# A nanobody against bacterial inosine-5'-monophosphate dehydrogenase

The starting design is a 119-residue nanobody: EVQLVESGGGVVQPGGSLRLSCAASGFTISKHNMYWYRQAAGIERELIASILRNGNTYYVDSVKGRFTISRDNSENTMYLQMNSLRAEDTGLYYCATYQLTNGRLRRVWGQGTLVTVSS

It sits against this sequence from bacterial inosine-5'-monophosphate dehydrogenase: MKVADLMQTKLTTVDPEAPVAEAVQALAESHISALPVVDGRGRLVGVISTTDILTAAAETEDAGARERLFADTMVKEIMTPKPLTIAPDAEVKEAAQQMLYAEVHRLFVEEGGQLVGVISQSDIVRAVALAKI

A model of the two together, with the target as the first chain:
Amino acid sequence: MKVADLMQTKLTTVDPEAPVAEAVQALAESHISALPVVDGRGRLVGVISTTDILTAAAETEDAGARERLFADTMVKEIMTPKPLTIAPDAEVKEAAQQMLYAEVHRLFVEEGGQLVGVISQSDIVRAVALAKI
Amino acid sequence: EVQLVESGGGVVQPGGSLRLSCAASGFTISKHNMYWYRQAAGIERELIASILRNGNTYYVDSVKGRFTISRDNSENTMYLQMNSLRAEDTGLYYCATYQLTNGRLRRVWGQGTLVTVSS
């Protein structure tokens, strides 16, 4: 069973220069906790998560600073750079092991320097439940 | 087709006022965050004001108290009321929004409208 067999390919992404408010809205509407940050060339340059946003908000000193965080701060300023990736031809077992060791719920799938998908703990659990693995 | 068309720019004396308009088509402005940017000669575009989907507004310090962003949902149009204009307010003014196209949140710009503040 390869990562490509289980990965999601219909991704929502955000550019690194977008305001944090756009990431907040996309996370809330998509029922997801992290967005891949992809530049104009299609390269994965980071991930912005609900945790990143909450951490940044918790570090603001007043309501004005929180307003600037959402409306003026760019995604690239608070995102996690260089997110963990895996190849589409890697084994699902390797993806599961990497998620456990790195304590992450998902891995982004890259091929030839391009983001091609995402595989999550939920994708693996679903495959087990459906007796695919 | 999503389009944004700015209007209302012109020449004005310091201390004067202008109202910029951003007419939107192809989407409903009340369902999106909307932004005003300004570009002075030789400088990158800078965000100056925003109105979020929920109606909350934000202004950079240089325009706060002088500029007011608003929208008219029945005309699908956003506005920027600019009062107490200064020479440093001279530049091209762009409206912008974000649209999800094929999984990518991409910024859509208008063409810009020129504001010149000079005596």
């Amino acid at each position: 069973m390869k990562v490509a067999d289980l990965m999601q390919t219909k991704l929502t992404t955000v550019d690194p220069e977008a305001p944090v408010a756009e990431a907040v809205q996309a996370l809330a509407e998509s029922h997801i906790s992290a967005l891949p940050v992809v530049d104009g060339r299609g390269r994965l340059v980071g991930v912005i998560s609900t945790t990143d946003i909450l951490t940044a908000a918790a570090e603001t000193e007043d309501a004005g600073a929180r307003e600037r965080l959402f409306a003026d701060t760019m995604v690239k300023e608070i995102m996690t750079p260089k997110p963990l990736t895996i190849a589409p031809d890697a084994e699902v077992k390797e993806a599961a092991q990497q998620m456990l060791y790195a304590e992450v719920h998902r891995l982004f799938v890259e091929e030839g320097g391009q983001l091609v998908g995402v595989i999550s703990q939920s994708d693996i659990v679903r495959a087990v439940a459906l007796a695919k693995i | 087709e999503v389009q944004l068309v700015e209007s209302g720019g012109g020449v004005v004396q310091p201390g004067g006022s202008l109202r910029l308009s951003c007419a939107a088509s192809g989407f409903t402005i009340s369902k999106h965050n909307m932004y005003w940017y300004r570009q002075a000669a030789g400088i990158e575009r800078e965000l100056i004001a925003s109105i979020l989907r929920n109606g909350n507004t934000y202004y950079v310090d240089s325009v706060k108290g002088r500029f007011t962003i608003s929208r008219d949902n029945s005309e699908n149009t956003m506005y920027l009321q600019m009062n107490s204009l200064r020479a440093e307010d001279t530049g091209l003014y762009y409206c912008a929004t974000y649209q999800l196209t094929n999984g990518r949140l991409r910024r859509v710009w208008g063409q810009g409208t020129l504001v010149t503040v000079s005596s």

Every complex here is a computed model, and every binding outcome a prediction rather than a measurement. Residues are numbered sequentially along each chain, without an antibody numbering scheme.

From the binder's CDR1, N33 and Y35 hydrogen-bond to E22 on a target helix. In CDR2, R53 forms a salt bridge with target E29, while Y58 covers a helical patch around target D72, which the framework's L47 also meets. CDR3 rests Y98 against target P19 and its neighbors, and pairs the backbones of G103 and L105 with that of target T13.

Each round alters the template, meaning the best design so far. All substitutions are in the binder.

## The tyrosines and their surroundings

Consider S50G with Y98S, a pair predicted to worsen binding greatly. Binder S50 only grazes target A71, whereas Y98 covers target A18, P19 and E22. Losing that ring is a plausible cause, but the substitutions are not separated, and the variant cannot be placed reliably enough to reveal new contacts.

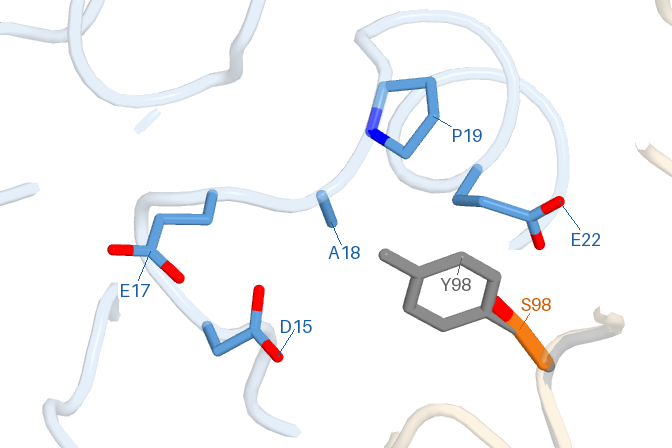
Y98S is laid onto the template's pose, with the old side chain gray, the new one orange, and target residues including A18, P19 and E22 blue. These views use one predicted model apiece and draw its polar contacts as dashes; the text follows the consensus of the predictions, so the two can differ.

The G103L variant is predicted to leave the binder far less able to bind the target. Binder G103 makes a backbone hydrogen bond to target T13, and with leucine no dependable complex emerges. Glycine takes little room and allows unusual backbone angles, either of which this loop may need.

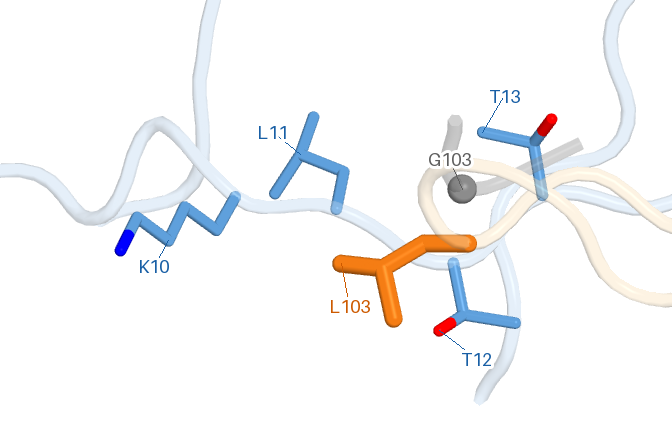
G103L is overlaid on the template's pose beside target K10, L11, T12 and T13.

Seemingly, the Y35N variant's computed affinity is far lower than the template's. Binder Y35 lies against target P19 and E22 and hydrogen-bonds to the latter. The variant's position is uncertain, but asparagine, though polar, probably lacks the reach to do the same.

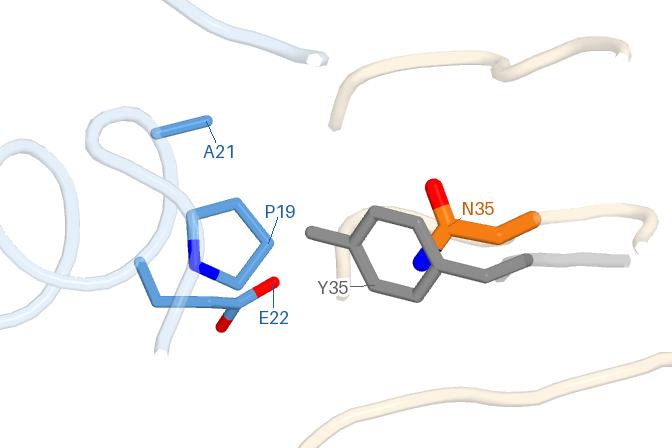
Y35N is shown with target P19, A21 and E22.

Consider Y35F with Y58K, which together sharply worsen modeled binding. One removes the hydroxyl facing target E22, and the other the ring spanning target E67, R68, A71 and D72. No trustworthy arrangement results, and this round alone cannot divide the blame.

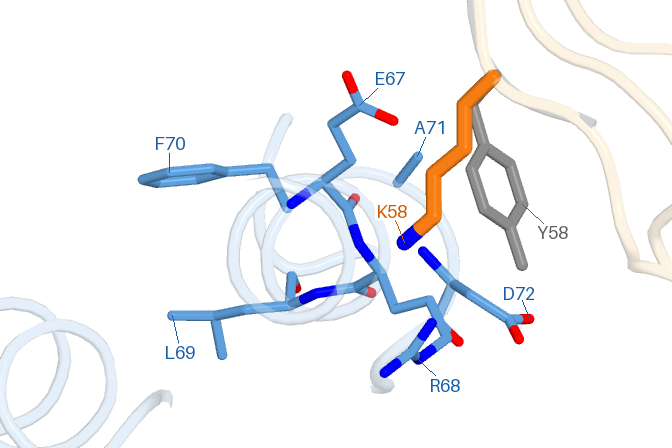
Y58K is set onto the template's pose alongside target residues E67 through D72.

The Y35F variant, on its own, is expected to be much less able to bind. Phenylalanine keeps the ring that meets target P19 but cannot hydrogen-bond to target E22, and the binder no longer settles convincingly. Since asparagine also fares badly, the position appears to need a hydrogen-bond donor held at tyrosine's length.

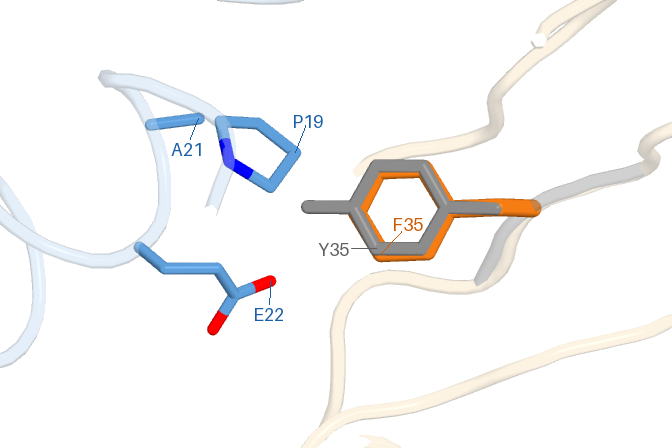
Y35F is superimposed on the template's pose near target P19, A21 and E22.

Seemingly, the T28A variant's predicted affinity is about the same as the template's. Neither threonine nor alanine at this CDR1 position keeps in touch with the target, which probably explains the indifference. The substitution is not retained.

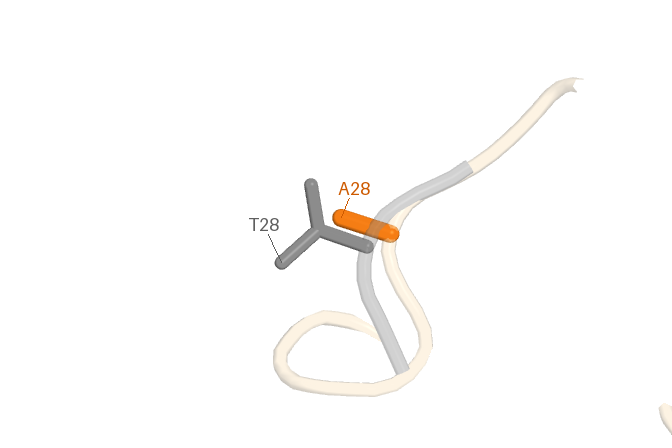
T28A is shown with no target residue near enough to draw.

Consider Y58K alone, which is predicted to weaken binding severely. Binder Y58 spreads across target E67, R68, A71 and D72, hydrogen-bonding to D72, while the lysine variant has no well-defined placement. A positive charge might seem suited to the acidic residues, but target R68 is positive too, and a flexible chain probably replaces a broad ring poorly.

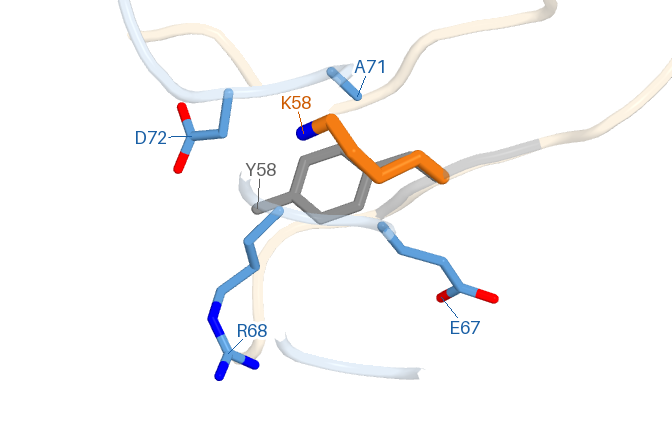
Y58K is laid onto the template's pose against target E67, R68, A71 and D72.

## The E22 helix and the T13 loop

The variant combining N33F and L105N is computed to be far less able to bind. Phenylalanine cannot reproduce binder N33's hydrogen bonds to target E22 and Q25, and asparagine puts a polar group where binder L105 meets the hydrophobic target V14. Either could be costly, and the complex is too uncertain to say which.

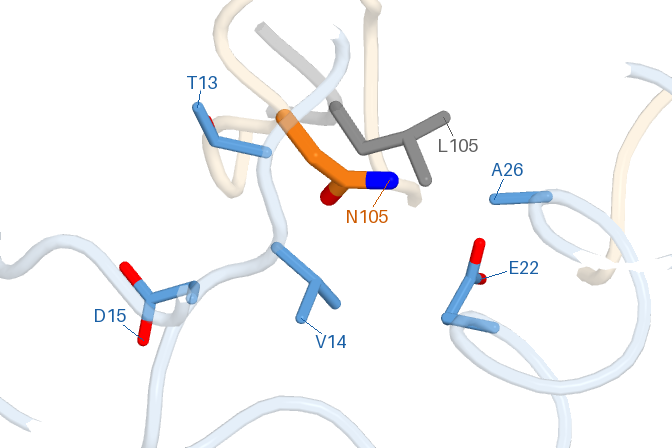
L105N is shown with target T13, V14, D15, E22 and A26.

With G103I and L105Y together, predicted affinity seems far lower than the template's. Both original residues pair with the backbone of target T13, and the variant finds no reliable seat. Added bulk may obstruct that close approach, in keeping with G103L, although neither substitution is isolated.

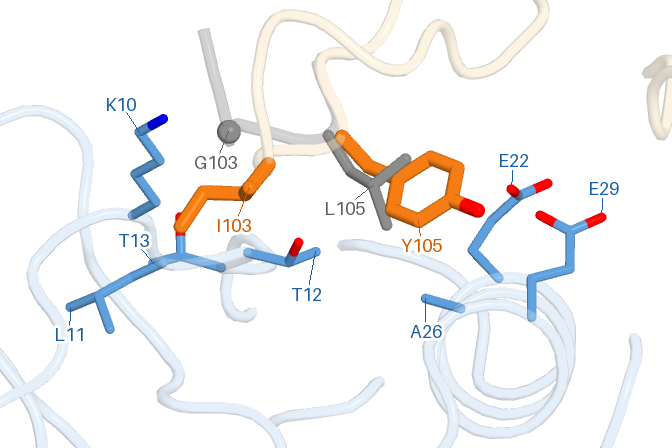
G103I and L105Y are overlaid on the template's pose near target T12, T13, E22 and A26.

Consider N33S, which greatly worsens predicted binding. The variant's contacts cannot be established, but serine is shorter than asparagine and may be unable to bridge target E22 and Q25. Polarity alone appears insufficient here. The starting design remains the template.

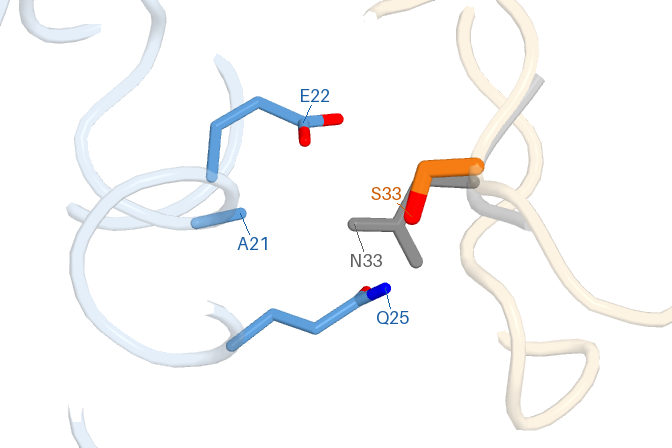
N33S is shown facing target A21, E22 and Q25.

The R104H variant is predicted to leave the binder better able to bind the target. Arginine merely brushes target T13, whereas histidine hydrogen-bonds to target T13 and D15 and nestles against both, along with target V14 and V38. A compact ring with polar nitrogens seems to fit this surface better than a long charged chain. This variant becomes the template.

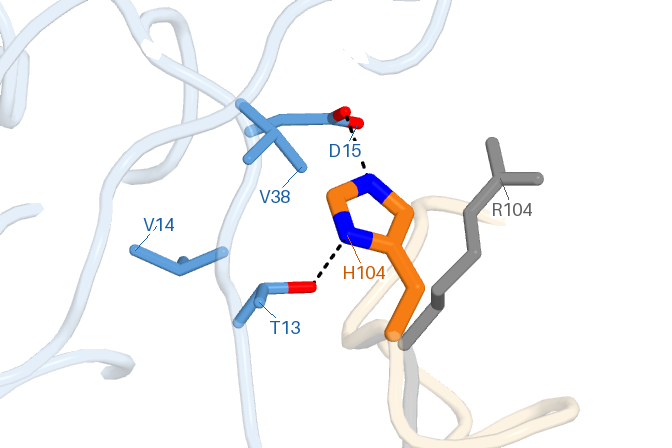
R104H is shown among target T13, V14, D15 and V38.

Seemingly, the variant carrying N33Y and H104S has a far lower computed affinity than the new template. It cannot be positioned with confidence. Tyrosine may be too large beside target E22 and Q25, and serine too small to cover the histidine's patch, but their separate effects are unknown.

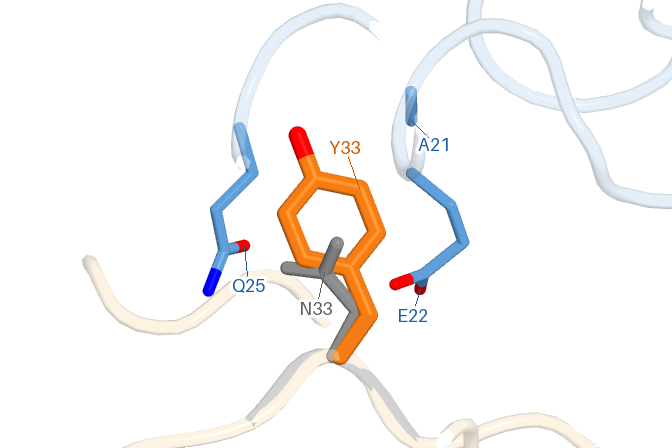
N33Y is placed onto the template's pose beside target A21, E22 and Q25.

## CDR3 and the CDR2 flank

Consider Y98W, which is predicted to improve binding. Tryptophan keeps tyrosine's contacts with target A18, P19 and E22 and extends to target D15 and E17. The larger ring's coverage apparently outweighs the loss of binder H104's hydrogen bond to target D15. Y98W joins R104H in the template.

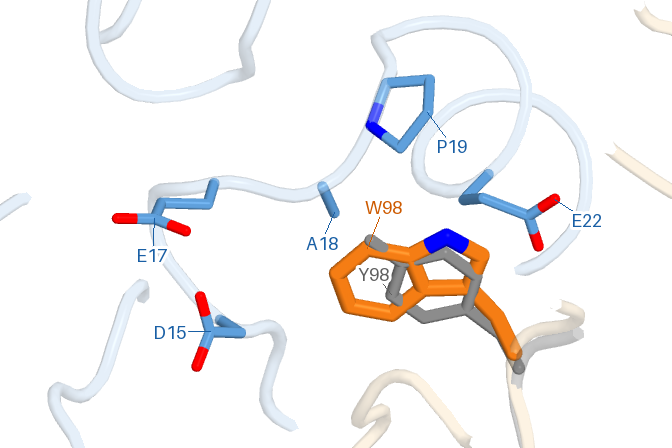
Y98W is shown against target D15, E17, A18, P19 and E22.

The variant with Y58H and L105W is expected to be far less able to bind. Binder H58 still meets target R68, A71 and D72, but loses the contact with E67 and the hydrogen bond to D72. Binder W105 preserves the template's backbone bonds to target T13 and D15 and its contact with V14, while exchanging target E22 for A26. Elsewhere, binder L47 loses its contact with target D72, and binder R53 with target Q25. These scattered losses suggest a disturbed fit that cannot be assigned to either substitution alone.

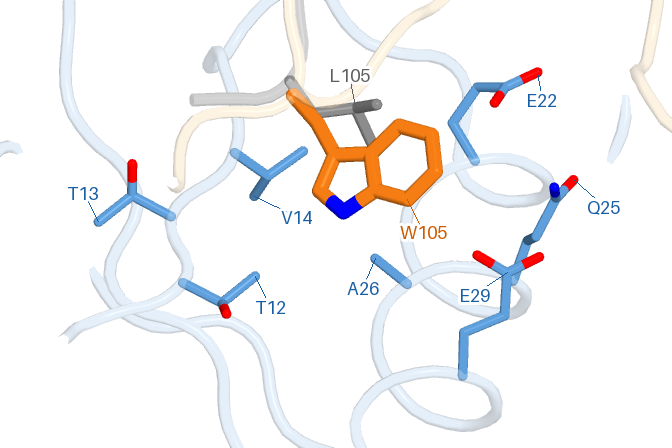
L105W is shown with target residues including T13, V14, E22 and A26.

Seemingly, the variant pairing R53P with L105I has a higher predicted affinity than the template. Proline gives up arginine's salt bridge to target E29 and its contact with target Q25, making no lasting contact of its own. Isoleucine keeps the backbone bonds to target T13 and D15, stays against V14, and trades target E22 for T12. Its branched side chain may suit an extended backbone, and proline may stiffen CDR2, but the contacts do not clearly explain the gain. Both substitutions are carried forward.

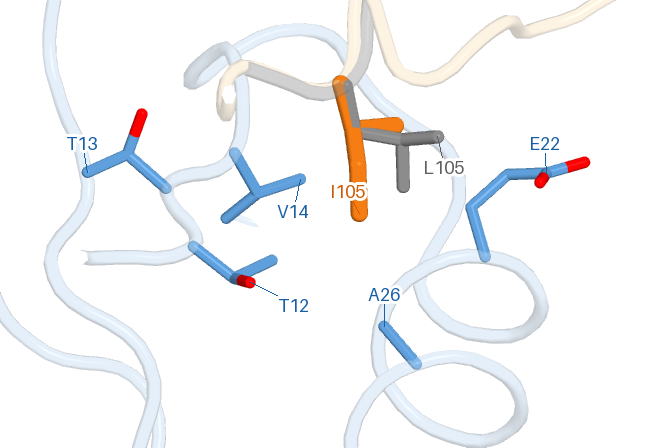
L105I is shown beside target T12, T13, V14, E22 and A26.

Consider the reversion H104R, which worsens modeled binding. Histidine's hydrogen bond to target T13 and its close fit give way to glancing contacts with target T13, V38, D39, G40 and G42. Binder G103 also loses a hydrogen bond from its backbone to target T13, suggesting that histidine helps seat its neighbor. The template keeps H104.

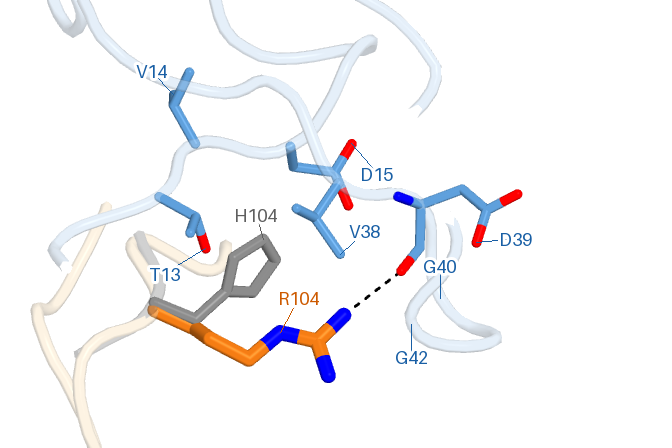
H104R is shown with target T13, V14, D15, V38, D39, G40 and G42.

The variant with P53V and H104V is predicted to be less able to bind. Binder V53 skims target Q25, where proline has no lasting contact, and binder V104 retains only a faint touch on target T13. Backbone hydrogen bonds from binder G103 to target T13 and from binder I105 to target D15 are lost. The resemblance to H104R points toward the missing histidine, though P53V may contribute. Neither is kept.

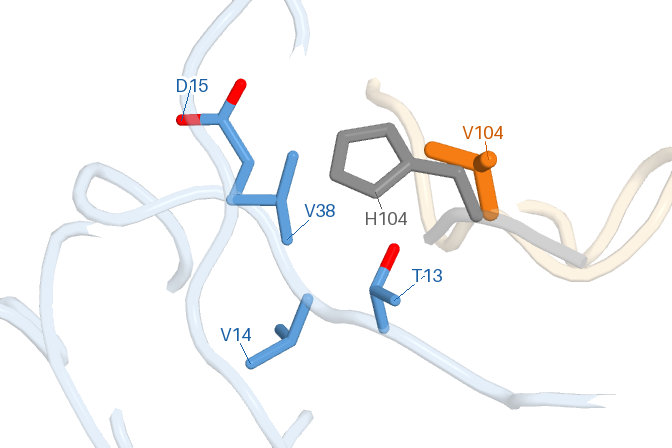
H104V is shown next to target T13, V14, D15 and V38.

## The interface as a whole

The best design carries R53P, Y98W, R104H and L105I, and is predicted to bind far better than the starting design, with a confidently modeled interface.

Its sequence is: EVQLVESGGGVVQPGGSLRLSCAASGFTISKHNMYWYRQAAGIERELIASILPNGNTYYVDSVKGRFTISRDNSENTMYLQMNSLRAEDTGLYYCATWQLTNGHIRRVWGQGTLVTVSS

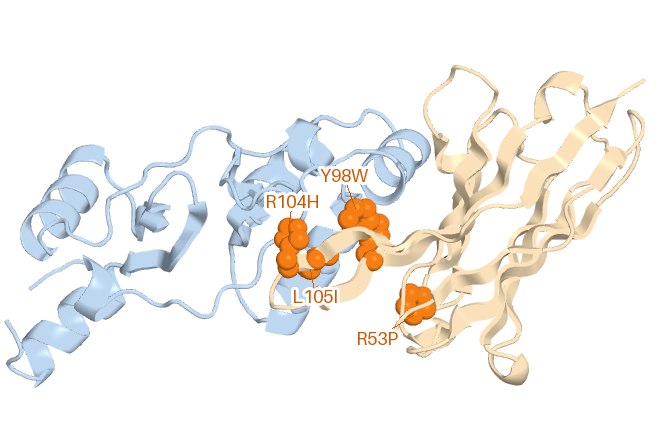
The final complex shows the target in pale blue and the binder in pale orange, with side chains that differ from the start as orange spheres.

Around target E22, the predictions favor precisely placed hydrogen-bonding groups: the amide of binder N33 and the hydroxyl of binder Y35. They favor broad aromatic faces nearby, with binder Y58 across target E67, R68, A71 and D72, and binder W98 over the target loop around P19. Binder L47 adds a contact with target D72, and binder R107 a salt bridge to target E17, though neither position is varied.

Along target T12 to D15, they favor backbone pairing by CDR3, with glycine at binder position 103, histidine at 104 and a medium-sized aliphatic residue at 105. Isoleucine there is supported only in company with binder P53, a combination in which the salt bridge to target E29 appears dispensable.

The predictions argue against shortening binder N33, removing Y35's hydroxyl, replacing Y58's ring with lysine, adding bulk at 103, or exchanging H104's compact polar ring for a long flexible chain.